The target is a DUF4406 domain-containing protein from Actinomyces, possibly just one domain of it.

Target sequence: MRLYIAGPITGTDDFQAAFSNAAKDLREAGYDVRNPAAISPDAAMEKRRPRDTSWQMWMRVTTAMLATCDGVALLPGWRASRGAMVEADWAEAIGLPVMEIDDWLEERRYA

Starting binder: SERSLRIFEAFFARLPEIARTVPESEQRAAVREALREYLRALGRDPDDVDEADVDALDVFVASLRRQ

Predicted complex (target, then binder):
């Protein structure tokens, strides 16, 4: 089962660590993982307007990545992220499971 | 930074070019090389390329072939 990690990119190197740690935890639990932060240029991307070409390019790439996944793992603070909100809504619209990362880890414990 | 955003934009521009000009059987390898060059330009290790990222970008490139 392949999970896409969605969460805030908030302008520090801490966002890459948060995504990396989440990816590590999910992989250790037996999930396959797609981590968009691994290819993110930096947190300035979240400050771009929807009409900015760089934001459009970023969302096209990450949506393609999401489209290969079976579910979405939400990081803490995801509701403050424009990208994560879109990704969660898109996944729900096509019937994919969308849960916070702790819920995904809890499910594996009972599987 | 504006520099890293310009590096990303240059990388993204390569993807339609690959879809248009590279033979289909060679496109995944071209995507991998483009991603390696991108990571190198950002100051990251190009050998840290994850094949999962290559797969996602190859899917994106494939979607452009139908345009």
């Amino acid at each position: 089962m392949r999970l896409y990690i969605a969460g805030p990119i908030t302008g520090t190197d801490d966002f890459q660590a948060a995504f990396s740690n989440a990816a590590k935890d999910l992989r250790e639990a037996g999930y396959d993982v797609r981590n968009p932060a691994a290819i993110s240029p930096d947190a300035a991307m979240e400050k771009r307007r929807p009409r900015d070409t760089s934001w459009q390019m970023w969302m096209r790439v990450t949506t393609a990545m999401l489209a290969t996944c079976d579910g979405v793992a939400l990081l803490p603070g995801w509701r403050a992220s424009r990208g994560a909100m879109v990704e969660a809504d898109w996944a729900e619209a096509i019937g994919l499971p969308v849960m916070e990362i702790d819920d995904w880890l809890e499910e594996r414990r009972y599987a | 930074s504006e520099r890293s955003l310009r590096i990303f934009e240059a990388f993204f521009a390569r993807l339609p070019e690959i879809a248009r000009t590279v033979p289909e059987s060679e496109q995944r390898a071209a995507v991998r090389e483009a991603l390696r060059e991108y990571l190198r330009a950002l100051g990251r290790d190009p050998d840290d390329v994850d094949e999962a990222d290559v797969d996602a970008l190859d899917v994106f490139v494939a979607s452009l072939r139908r345009q």

All structures and binding changes here are computed predictions, not experimental observations.

With E2T+D55F, the binder is expected to bind less tightly. Binder E2 forms a salt bridge with target R48, which threonine cannot make, and binder D55 only grazes target R34. The mutant has no reliable pose, so its contacts are unknown, though the missing charge pair is a plausible cost. The starting design remains the current lead.

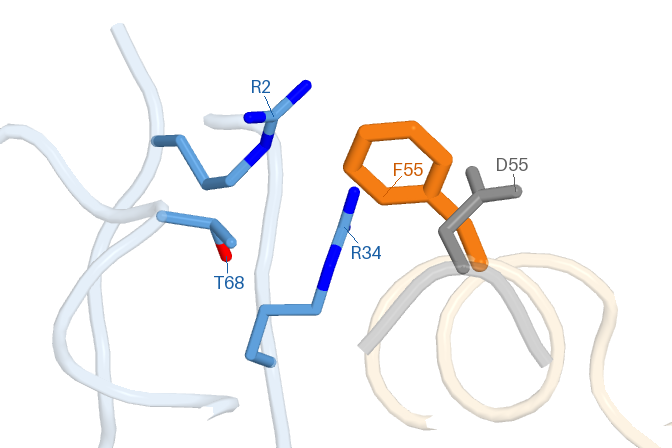
D55F near target R34 and T68, with the old side chain in gray, the new one in orange and target residues in blue. Here and below, any dashes link polar atoms that lie close in one sampled model; the discussion ignores those that don't recur across predictions.

Against the current lead, L5V+F12Y is predicted to be better. The smaller binder V5 gives up target P41 but still rests on M45 and R48, while binder Y12 covers target M57 and V61 as the phenylalanine does. Binder R44 gains a hydrogen bond to the target P41 backbone, and binder L57 loses its packing against target V61. These shifts do not single out either replacement, and both are carried forward.

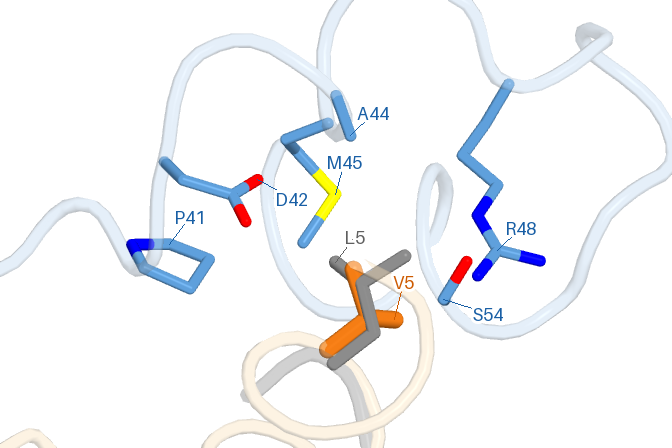
L5V among target P41, M45 and R48.

What F8W+Y12L+A52E does to predicted binding is weaken it greatly. In the current lead, binder F8 nestles among target P41, M45, M57 and W58, with binder Y12 on the adjoining M57 and V61. Binder A52 lies against target R34 and makes a backbone hydrogen bond to it. The mutant cannot be placed with confidence. Tryptophan may be too bulky and leucine a poor substitute for a ring, but neither is tested alone.

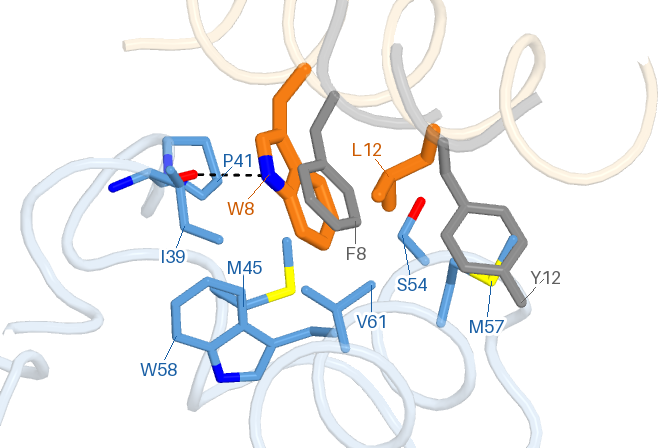
F8W+Y12L beside target P41, M45, M57, W58 and V61.

With A10R+L39F+D50E+F60V, the binder is expected to bind more tightly. Binder E50 preserves the salt bridge to target R27, position 10 still has no steady contact, and position 39 still just brushes target A38. Binder F60 lies on target R60 and A64, whereas the valine only skims V61 and A64.

Elsewhere, binder D55 pairs with target R34 and binder L57 returns to target V61, while binder R44 loses its hydrogen bonds to the target S40 and P41 backbone. The smaller residue at 60 may let the third helix settle differently. All four replacements enter the current lead.

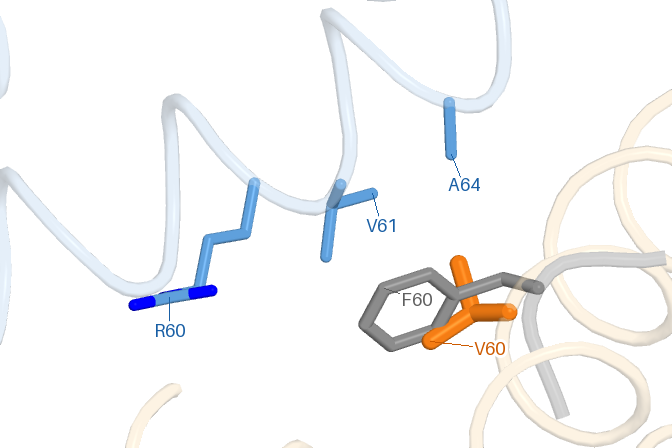
F60V next to target R60, V61 and A64.

The mutant S4D+L35V+F39D is predicted to be far worse than the current lead, and no dependable pose emerges. Binder S4 sits against target P41, so an aspartate there could be repelled by the neighboring target D42. Binder L35 and F39 have little contact with the target, but shrinking one and charging the other might disturb the binder's own packing.

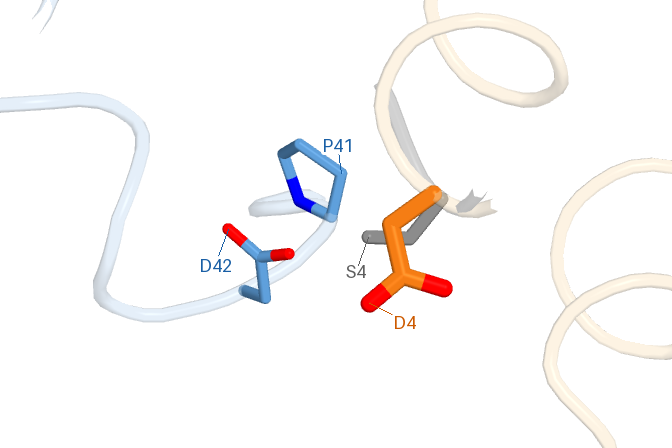
S4D by target P41 and D42, laid onto the earlier design's pose.

The predicted effect of E2I+Y38R+L42S is a large loss of binding. Binder Y38 normally both leans on target I39 and hydrogen-bonds to its backbone, binder L42 covers target P41, and binder E2 pairs with target R48. The new contacts are uncertain, but the mutant removes an acid, a ring and a hydrophobic side chain from sites that appear to suit them.

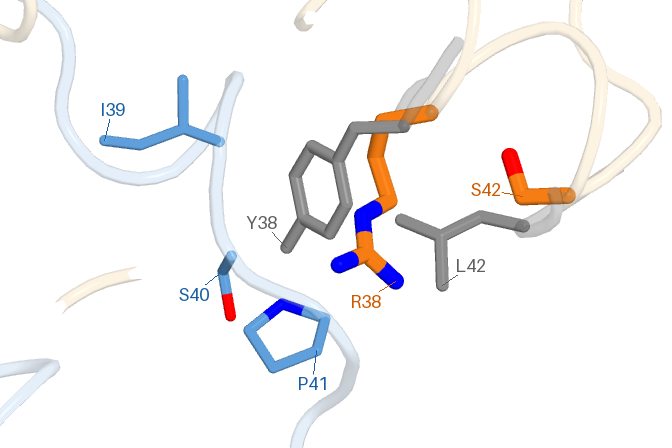
Y38R+L42S along target I39, S40 and P41, laid onto the earlier design's pose.

With S4A+D53F, the binder is expected to bind much less tightly. Binder A4 keeps the contact with target P41, and binder F53 reaches target A38 and M65 as well as the I39 that the aspartate touches. Binder F39 also picks up target I39, and binder R44 regains the target S40 backbone.

However, binder L42 comes off target P41, binder V59 comes off target T68, and the salt bridge from binder D55 to target R34 breaks. The new ring may gain its contacts by displacing other parts of the interface. The current lead stays.

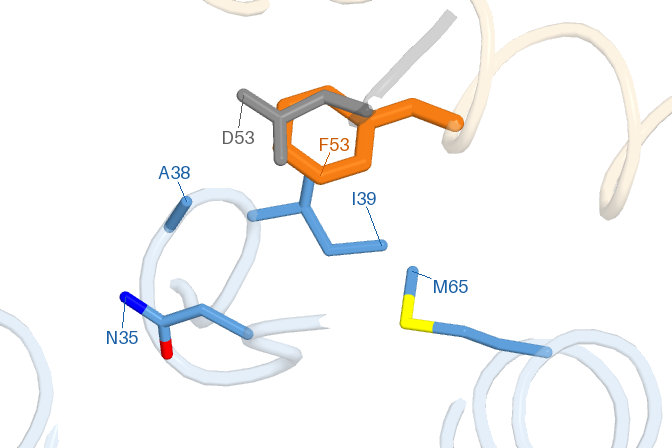
D53F against target A38, I39 and M65.

Compared with the current lead, E2K+Y38F+R44K comes out far worse in the prediction, with no trustworthy pose. Lysine at binder position 2 would face the like-charged target R48. Phenylalanine keeps the ring of binder Y38 but lacks the hydroxyl for bonding to the target I39 backbone. Lysine at 44 keeps the charge but not the guanidinium group of the arginine, which bonds to the target A38 backbone. Any of these could contribute.

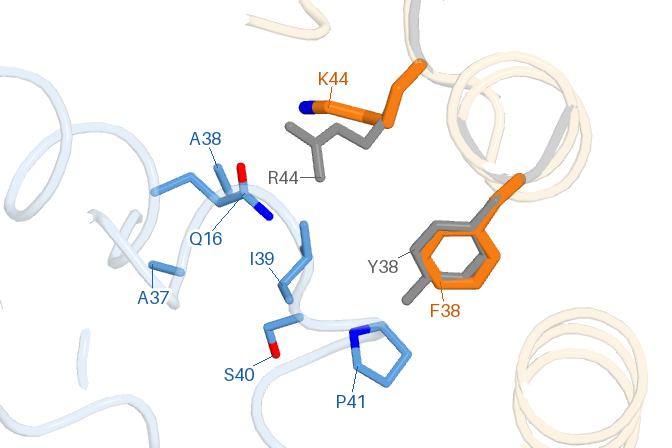
Y38F+R44K near target A38, I39 and S40, laid onto the earlier design's pose.

What Y12F+R44H+D53E+D55Y does in the model is weaken binding sharply, leaving the pose unresolved. Tyrosine cannot reproduce the salt bridge from binder D55 to target R34, and histidine at binder position 44 may be too short to reach the target A38 backbone. The mutant also lengthens binder D53, which touches target I39. Phenylalanine at 12 is a less obvious cause, since it packs against target M57 and V61 in the starting design.

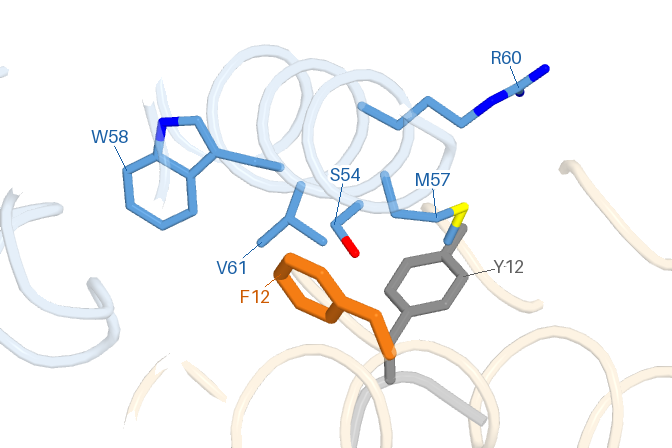
Y12F beside target M57, R60 and V61.

With V5Q+F8V, the binder is expected to bind far more weakly. Binder V5 and F8 together cover target M45, and the ring also reaches target P41, M57 and W58. The model finds no convincing placement for the mutant. A polar glutamine and a small valine probably leave this hydrophobic patch poorly filled.

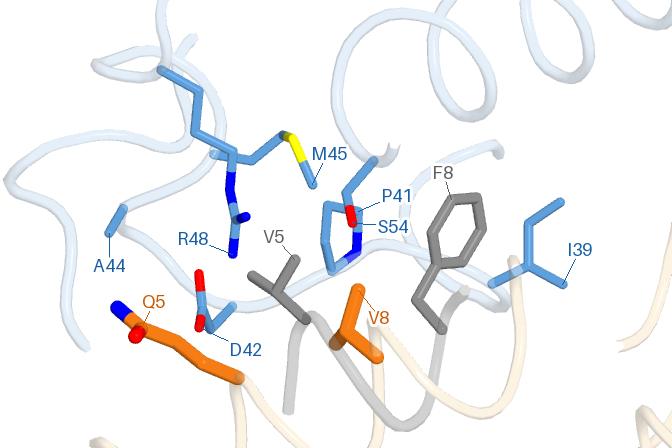
V5Q+F8V near target P41, M45 and R48.

Set against the current lead, R6M+R44E is predicted to be much worse and has no settled pose. Binder R6 makes no lasting target contact, which points toward position 44 without isolating it. Arginine there can donate a hydrogen bond to the backbone carbonyl of target A38, and glutamate cannot.

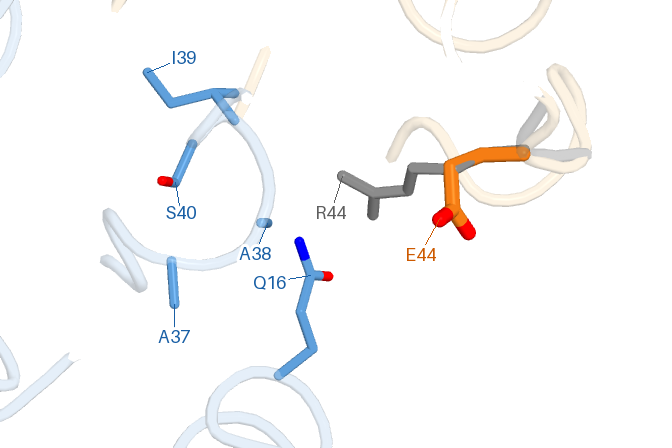
R44E by target A37, A38 and S40, laid onto the earlier design's pose.

What S1I+F8I does to computed binding is weaken it severely, and the pose is again uncertain. Binder S1 holds target D42 through a backbone hydrogen bond, which isoleucine could in principle keep. Isoleucine at 8 is hydrophobic but lacks the flat ring that spans target P41, M45, M57 and W58. With the tryptophan and valine mutants, this suggests that shape matters there as well as hydrophobicity.

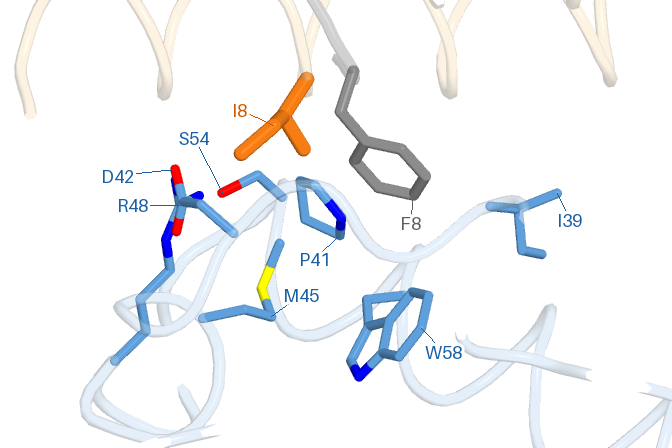
F8I among target P41, M45 and W58.

With E2Q+Y38T+R44K+E50T, the binder is expected to bind much less tightly. The mutant neutralizes both acids that pair with target R48 and R27, and changes both binder side chains that bond to the backbone of target A38 and I39. It cannot be positioned reliably, and the cost cannot be divided among the four replacements.

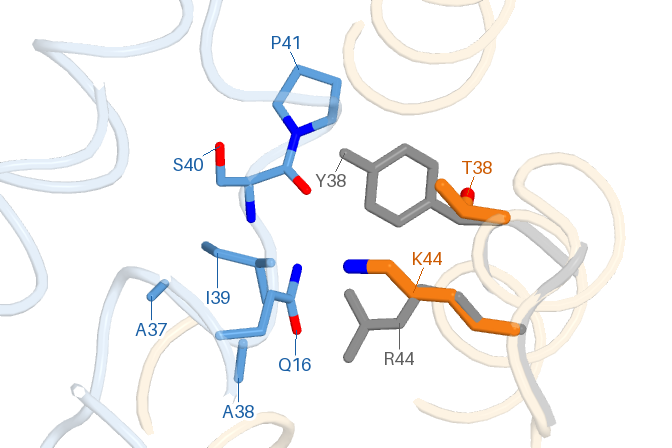
Y38T+R44K along target A38, I39 and S40, laid onto the earlier design's pose.

Relative to the current lead, Y12F+R44Q is predicted to be far worse, without a credible pose. Binder position 12 keeps a ring for target M57 and V61, although its hydroxyl is gone. Glutamine at 44 can donate hydrogen bonds but is shorter than arginine and uncharged. Like the lysine, histidine and glutamate mutants, this fits a specific need for arginine at the target A38 backbone.

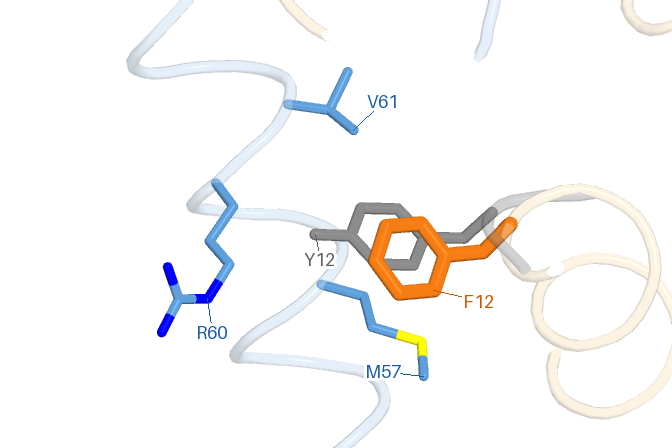
Y12F near target M57, R60 and V61, laid onto the earlier design's pose.

What S1G+E37R+V59A does to predicted binding is strengthen it. Binder G1 keeps the backbone hydrogen bond to target D42, position 37 stays out of steady contact, and binder A59 only grazes target T68, where the valine packs. Binder Y12 extends to target R60 and binder V60 settles on target A64. Meanwhile, binder A52 loses its packing and D55 its salt bridge with target R34, and binder D53 leaves target I39. The contacts do not clearly explain the gain. This mutant becomes the current lead.

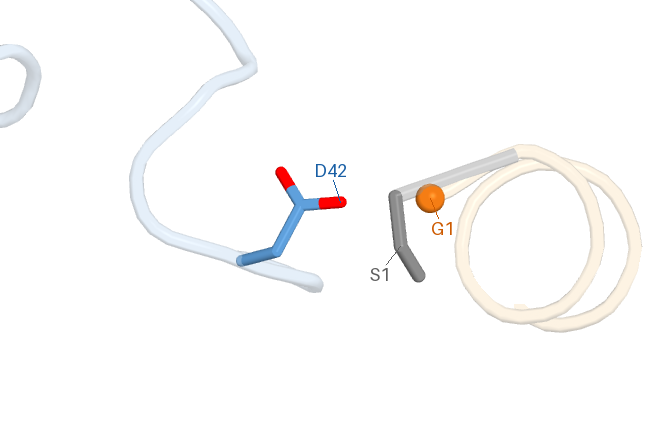
S1G next to target D42.

With P16A+L57M, the binder is expected to bind more tightly. Binder L57 only skims target I39, V61 and M65, whereas the longer, more flexible methionine packs against all three. Binder V5 also firms up on target M45, and binder V60 on target V61. Position 16 has no steady target contact either way, though removing a proline may stabilize the first helix. Either replacement could contribute, and both are kept.

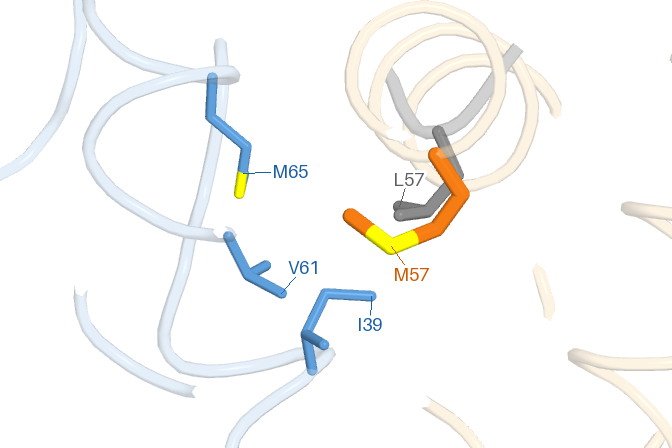
L57M against target I39, V61 and M65.

That last mutant is the best design overall, predicted to bind far better than the start and with a confidently modelled interface. It carries S1G+L5V+A10R+F12Y+P16A+E37R+L39F+D50E+L57M+V59A+F60V.

Final binder: GERSVRIFERFYARLAEIARTVPESEQRAAVREALRRYFRALGRDPDDVEEADVDAMDAVVASLRRQ

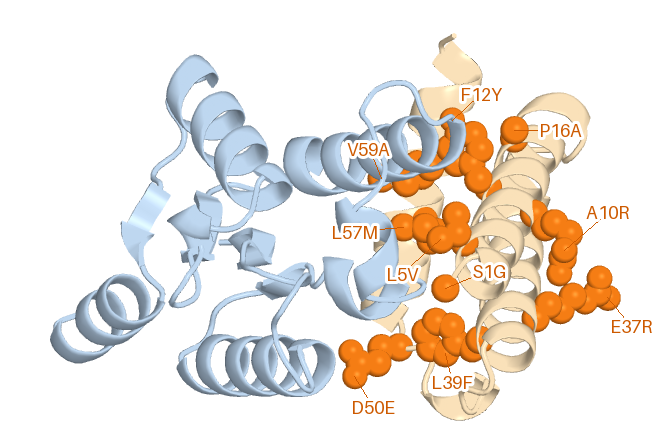
The whole final complex, with the target in pale blue, the binder in pale orange and side chains that differ from the start as orange spheres.

The predictions favor a binder that covers the target's hydrophobic surface with closely fitting side chains. On the first helix, that means phenylalanine at 8 for target P41, M45, M57, W58 and V61, a compact valine at 5 for M45 and R48, and tyrosine at 12 for M57, R60 and V61. Binder S4 and L42 add cover on target P41, and binder E9 lies on target S54 and M57. On the third helix, they favor methionine at 57 for target I39, V61 and M65, flanked by small residues at 56, 59 and 60.

The favored polar contacts are binder Y38 and R44 bonding to the backbone of target A38 to S40, the binder's first residue bonding to target D42, and acids at binder positions 2 and 50 facing target R48 and R27. The salt bridge to target R34 appears dispensable.

Every mutant that replaces binder E2, F8, Y38 or R44 is predicted to bind more weakly, as are those that replace S4 or put a ring at 53 or 55. Since no replacement is tested alone, these are patterns to avoid rather than established individual effects.